Student: The target is an unannotated protein, or perhaps one domain of it, from an unclassified Lentimonas.

Target sequence: MNSTASDIHGHKVIEMMVASGDQYSTERLQAAIDETFGAESKFCTCEEDHLSSKELIELLWTKGKFIGTKDAFTFDTEHKSDCHG

Starting nanobody, numbered sequentially along the chain: QVQLQESGGGLVQAGGSLRLSCAASGNIRTFLTMGWYRQAPGKEREFVASIDILGDTYYADSVKGRFTISRDNAKNTVYLQMNSLKPEDTAVYYCAVSYTFLEPGSEEYDYWGQGTQVTVSS

Tutor: Every structure and effect on binding here comes from computation, not experiment.

Student: The first design is Y99L+F101M, in CDR3. Y99 grazes target E15, while F101 packs against target H11, I14 and E15 and hydrogen-bonds to E15 through its backbone. Is the predicted binding worse?

Tutor: Yes, worse, so the starting nanobody remains the baseline. No reliable pose emerges. Methionine may cover that helical patch less well than a flat ring, though Y99L could also contribute.

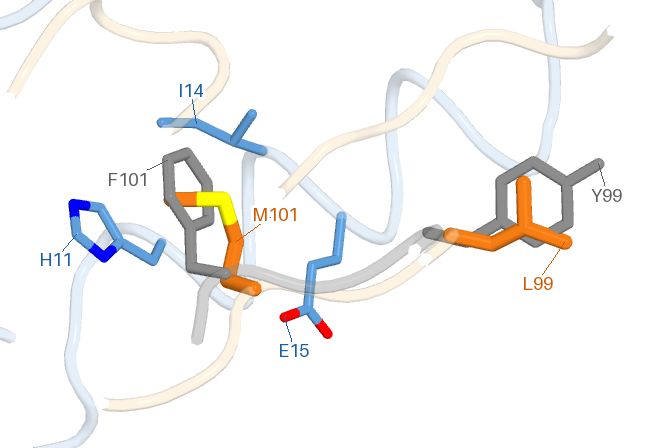
Y99L+F101M near target H11, I14 and E15, with old side chains gray, new ones orange and target residues blue. Each close-up shows one of several predicted models, with close polar atoms joined by dashes; the text follows the consensus of the predictions, so the two can differ.

Student: In CDR2, D52 has no steady contact and L54 lies against target K65 and F75. Is D52N+L54T predicted to be a better binder?

Tutor: No, a poorer one, with no dependable placement. Threonine may be too short to reach what leucine touches.

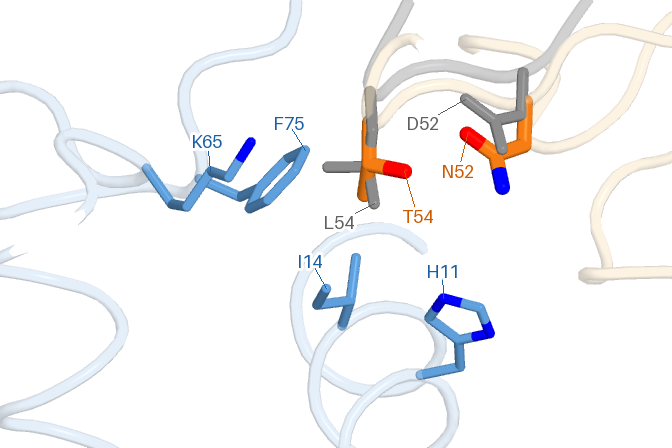
D52N+L54T near target H11, I14, K65 and F75.

Student: L54F+F101W enlarges the residues touching target K65 and F75 and the H11 helix. Does it cost predicted binding?

Tutor: Yes, binding drops and the pose is uncertain. Either larger side chain might fit badly.

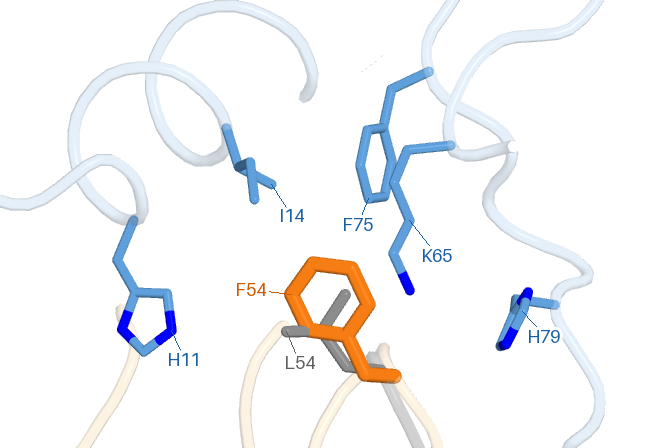
L54F laid onto the earlier design's pose, near target H11, I14, K65, F75 and H79.

Student: I53 rests on target F75 and T77, and F101 on the helix. Is I53L+F101L a poorer binder in the predictions?

Tutor: Yes, poorer, and it has no convincing pose. Both positions stay hydrophobic, so shape may matter: one branch moves and a ring disappears.

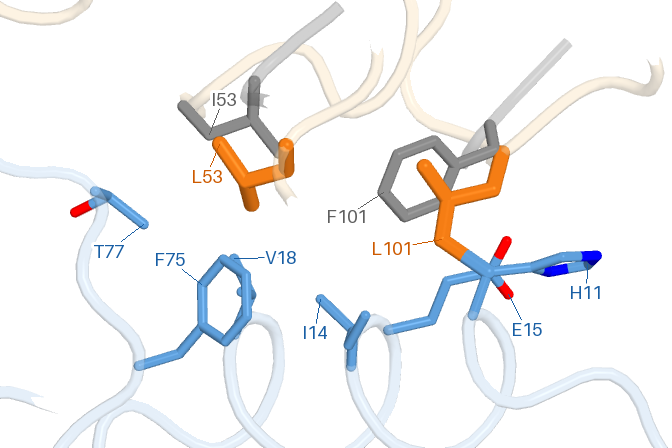
I53L+F101L near target H11, I14, E15, V18, F75 and T77.

Student: I53L+L54H changes both residues resting on target F75. Does it compromise predicted binding?

Tutor: Yes, it does. With the placement unresolved, I cannot tell whether the reshaped 53 or the more polar 54 is responsible.

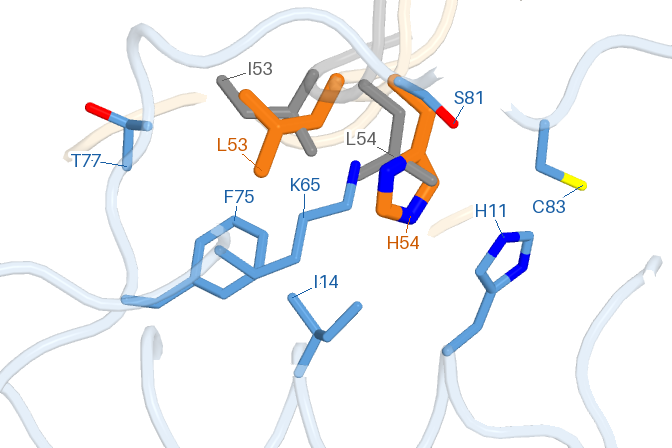
I53L+L54H near target H11, I14, K65, F75, T77, S81 and C83.

Student: Neither D52 nor Y58 touches the target steadily. Is predicted binding worse after D52N+Y58D?

Tutor: No, about the same, and the baseline stays. The new residues make no steady contact either, although binder R29 now meets target A19. That tolerance suggests L54T was the trouble in the earlier pairing with D52N.

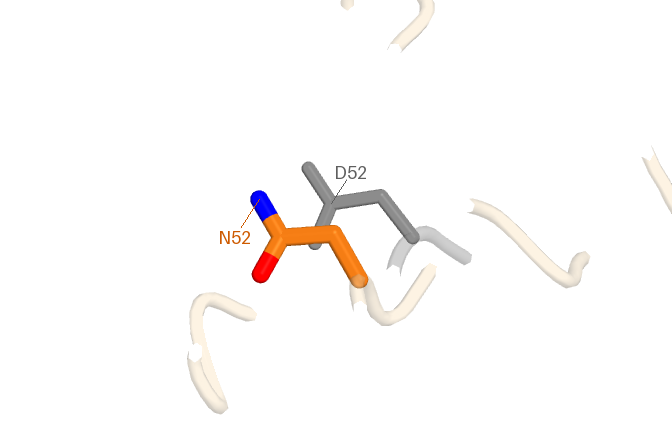
D52N, with no target residue close enough to be drawn.

Student: L54 touches target K65 and F75, while G55 has no steady partner. Is L54E+G55F expected to bind better?

Tutor: Yes, far better, and it becomes the baseline. E54 forms a salt bridge with target K65 and a hydrogen bond to H11, while F55 packs against target H79 and K80. Glutamate plausibly complements the lysine's charge, and the ring adds surface that glycine lacks. Their shares of the gain are unknown.

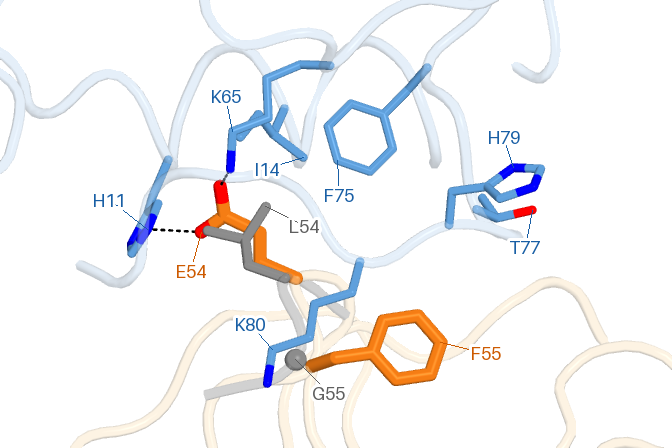
L54E+G55F near target H11, I14, K65, F75, T77, H79 and K80.

Student: In this baseline, R29 of CDR1 touches target A19, and T100 touches target E15. Does R29K+T100R cost predicted binding?

Tutor: Yes, binding is lost. K29 keeps the A19 contact and hydrogen-bonds to its backbone. R100 still touches E15 but brings positive charge close to target K12, so repulsion is a likely cause.

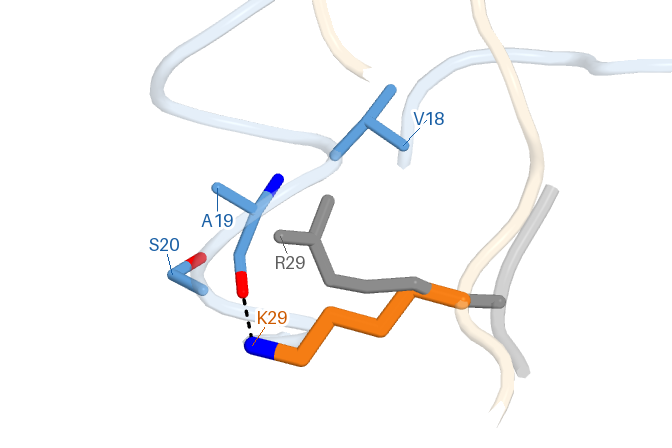
R29K near target V18, A19 and S20.

Student: R29K+D56Q changes the A19 contact again, along with D56, which packs against and hydrogen-bonds to target H84. Is it a poorer predicted binder?

Tutor: No, an equivalent one, and it is not kept. K29 again bonds to the A19 backbone, while Q56 touches H84 without the hydrogen bond. The effects may be small or may cancel, and the result adds to the suspicion on T100R.

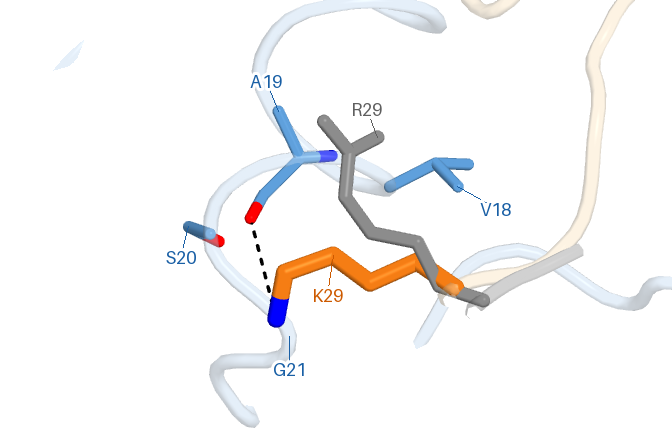
R29K near target V18, A19, S20 and G21.

Student: T100 and F101 both contact target E15, with F101 also covering H11 and I14. Does T100I+F101M compromise predicted binding?

Tutor: Yes, severely, leaving no reliable pose. Both designs containing F101M fare badly, which points toward the missing ring without isolating it.

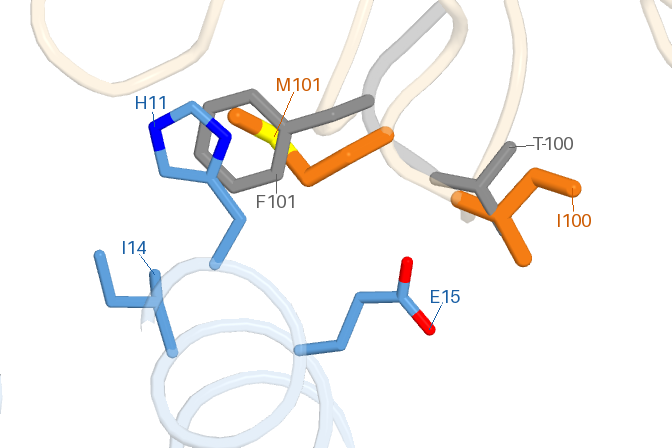
T100I+F101M near target H11, I14 and E15.

Student: E54 bonds to target H11 and K65, and F55 lies against H79 and K80. Is predicted binding worse after E54T+F55G?

Tutor: Yes, far worse, and the binder cannot be placed with confidence. Removing both the charge and the ring probably leaves CDR2 little to hold on with.

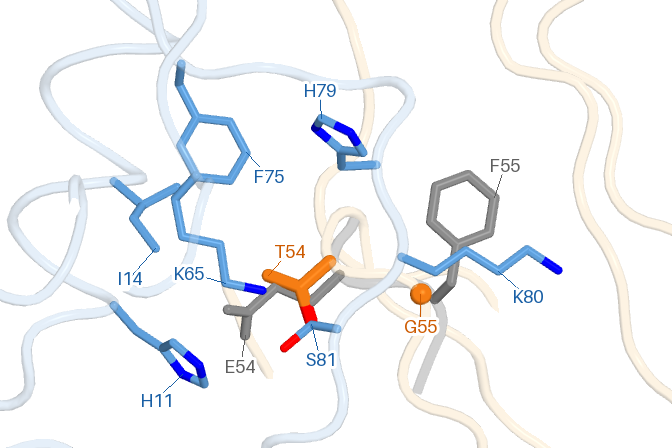
E54T+F55G near target H11, I14, K65, F75, H79, K80 and S81.

Student: E54F+F55G gives up the same side chains but puts a ring at 54. Is that a better predicted binder than the baseline?

Tutor: No, a much poorer one, with no settled pose. A ring at 54 apparently cannot substitute for the acid and ring together.

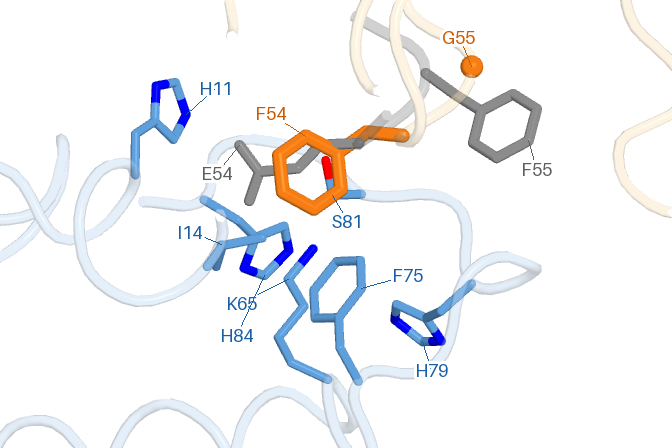
E54F+F55G near target H11, I14, K65, F75, H79, S81 and H84.

Student: E54L+F55H restores leucine beside target K65 and keeps a ring beside H79 and K80. Does it cost predicted binding?

Tutor: Yes, a great deal. L54 packs against target K65 and F75, while H55 touches H79 and K80 and hydrogen-bonds to the T77 backbone. Since 55 keeps its contacts, losing E54's polar bonds is a plausible cause, though histidine may also pack less well.

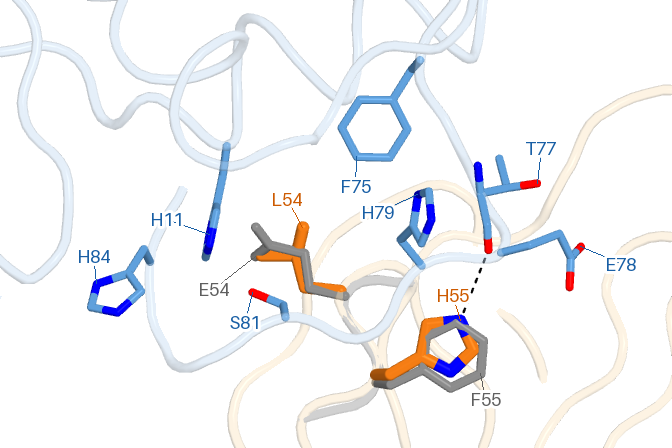
E54L+F55H near target H11, F75, T77, E78, H79, S81 and H84.

Student: In CDR1, R29 touches target A19 and L32 touches target E15 and V18. Is R29K+L32I a poorer predicted binder?

Tutor: No, it is a far better one and becomes the baseline, keeping E54 and F55. K29 touches A19 and hydrogen-bonds to the target S20 backbone, while I32 keeps leucine's partners. Elsewhere, binder I53 reaches target V18, and target K80 gains a hydrogen bond from F55's backbone and a salt bridge with D56. Isoleucine may subtly reseat the binder, since R29K brought no gain in its other pairings, but L32I is never tested alone.

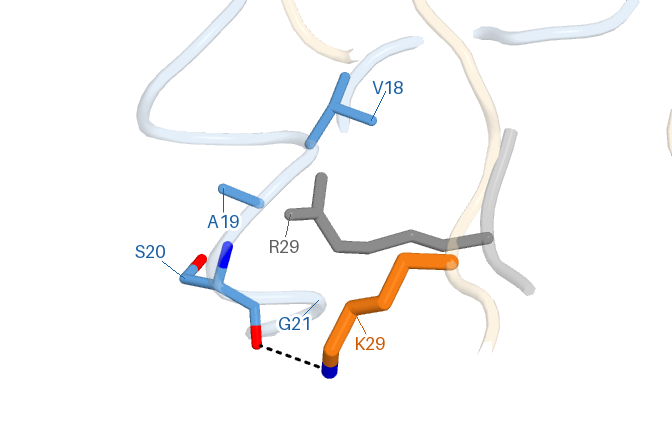
R29K near target V18, A19, S20 and G21.

Student: D56 now bonds to target K80 and H84, and F101 still covers H11, I14 and E15. Does D56W+F101Y compromise predicted binding?

Tutor: Yes, it does. Y101 keeps phenylalanine's contacts. W56 spreads over target S81, C83 and H84 and bonds to the C83 backbone, and binder Y58 meets H84. However, the salt bridge and F55's backbone bond to K80 both disappear, and the added packing seems not to repay them.

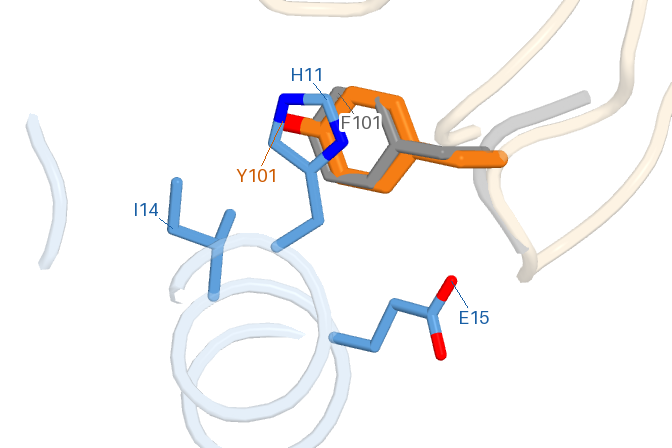
F101Y near target H11, I14 and E15.

Student: Besides its bonds to target H11 and K65, E54 now touches H84 and bonds to the G85 backbone. F55 spans target E78, H79 and K80. Is predicted binding worse after E54G+F55G?

Tutor: Yes, far worse. The glycines only brush the target around H79 and K80, and binder D56 loses its salt bridge. The two side chains may help position their neighbor as well as making contacts themselves.

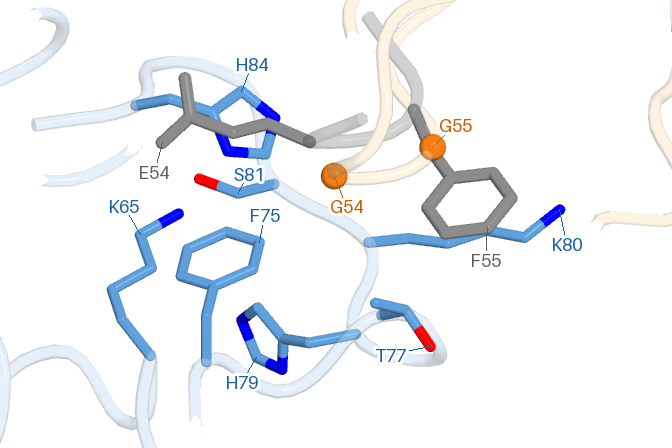
E54G+F55G near target K65, F75, T77, H79, K80, S81 and H84.

Student: Y58 just grazes target H84, and F101 sits on the H11 helix. Is Y58L+F101W expected to bind better?

Tutor: No, worse. L58 has no steady contact and W101 keeps the helix contacts, yet F55 and D56 lose their bonds to target K80. The binder may shift slightly, but the contacts do not show which replacement causes that.

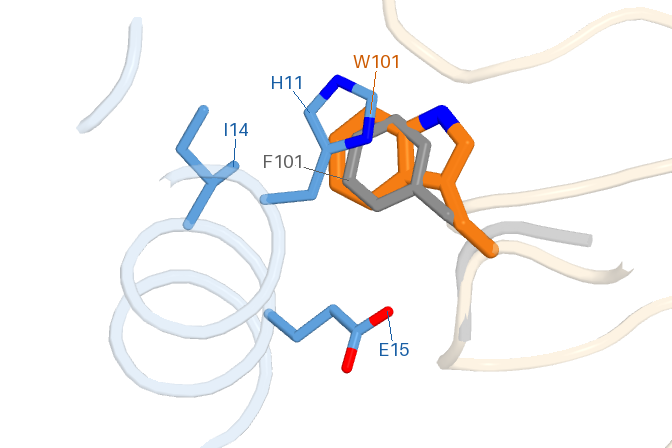
F101W near target H11, I14 and E15.

Student: I53 packs against target V18, F75 and T77, and F101 against H11, I14 and E15. Does I53V+F101L cost predicted binding?

Tutor: Yes, heavily, and no trustworthy pose remains. Shrinking both side chains probably leaves these patches poorly covered.

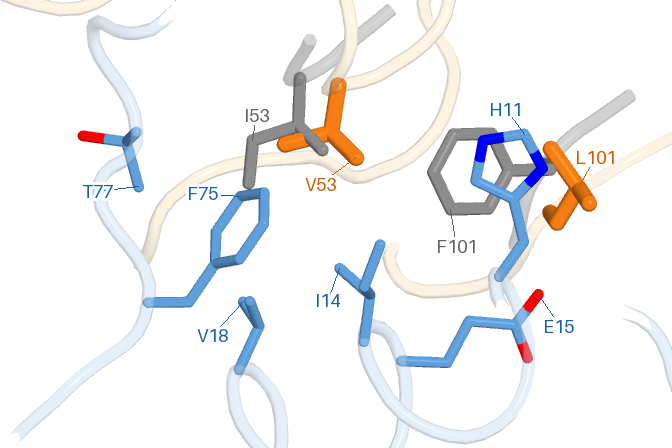
I53V+F101L near target H11, I14, E15, V18, F75 and T77.

Student: D52 still has no steady contact, while F55 lies along target E78 to K80. Is D52G+F55V a poorer predicted binder?

Tutor: Yes, much poorer. G52 has no steady partner and V55 only skims target T77. E54 picks up target F75 but loses its H11 bond, and D56 loses its K80 salt bridge. Valine seems too small to replace the ring, though glycine could also loosen the loop.

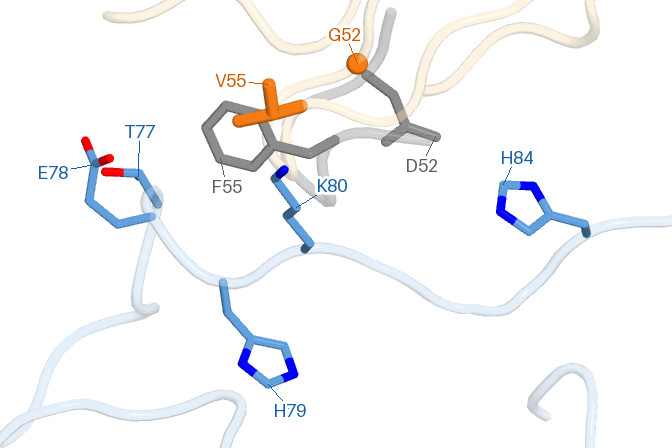
D52G+F55V near target T77, E78, H79, K80 and H84.

Student: Which design is best overall?

Tutor: The one carrying R29K+L32I+L54E+G55F. It is predicted to bind far better than the start, with moderate confidence in the modelled interface.

Final sequence: QVQLQESGGGLVQAGGSLRLSCAASGNIKTFITMGWYRQAPGKEREFVASIDIEFDTYYADSVKGRFTISRDNAKNTVYLQMNSLKPEDTAVYYCAVSYTFLEPGSEEYDYWGQGTQVTVSS

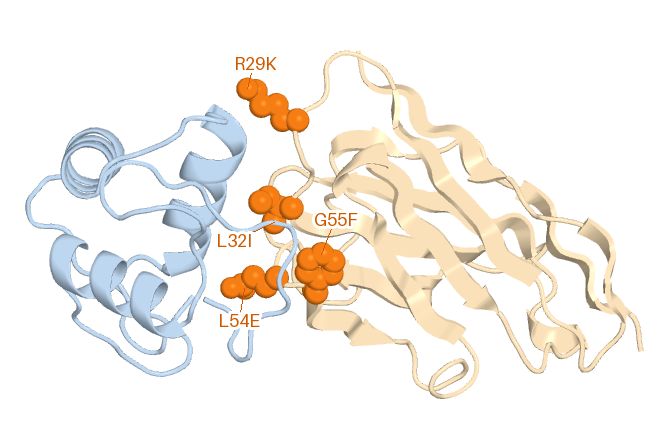
The final complex, with the target pale blue, the binder pale orange and side chains that differ from the start as orange spheres.

Student: What does this target want from a binder?

Tutor: The predictions favor an acid at binder position 54 facing target K65 and H11, phenylalanine at 55 against target E78 to K80, and aspartate at 56 beside K80 and H84, although glutamine there was tolerated earlier. On the helix, they favor F101 over target H11, I14 and E15, with a small T100 alongside. Isoleucine suits 32, against target E15 and V18, and 53, against V18, F75 and T77. Binder K29 and framework N73 add hydrogen bonds to the target backbone at S20 and T77.

Because the replacements come in pairs, individual preferences remain inferences. The predictions argue against positive charge at 100 near target K12, replacing F101 even with another ring, reshaping I53, dropping the acid and ring at 54 and 55, and adding bulk at the expense of the bonds to target K80.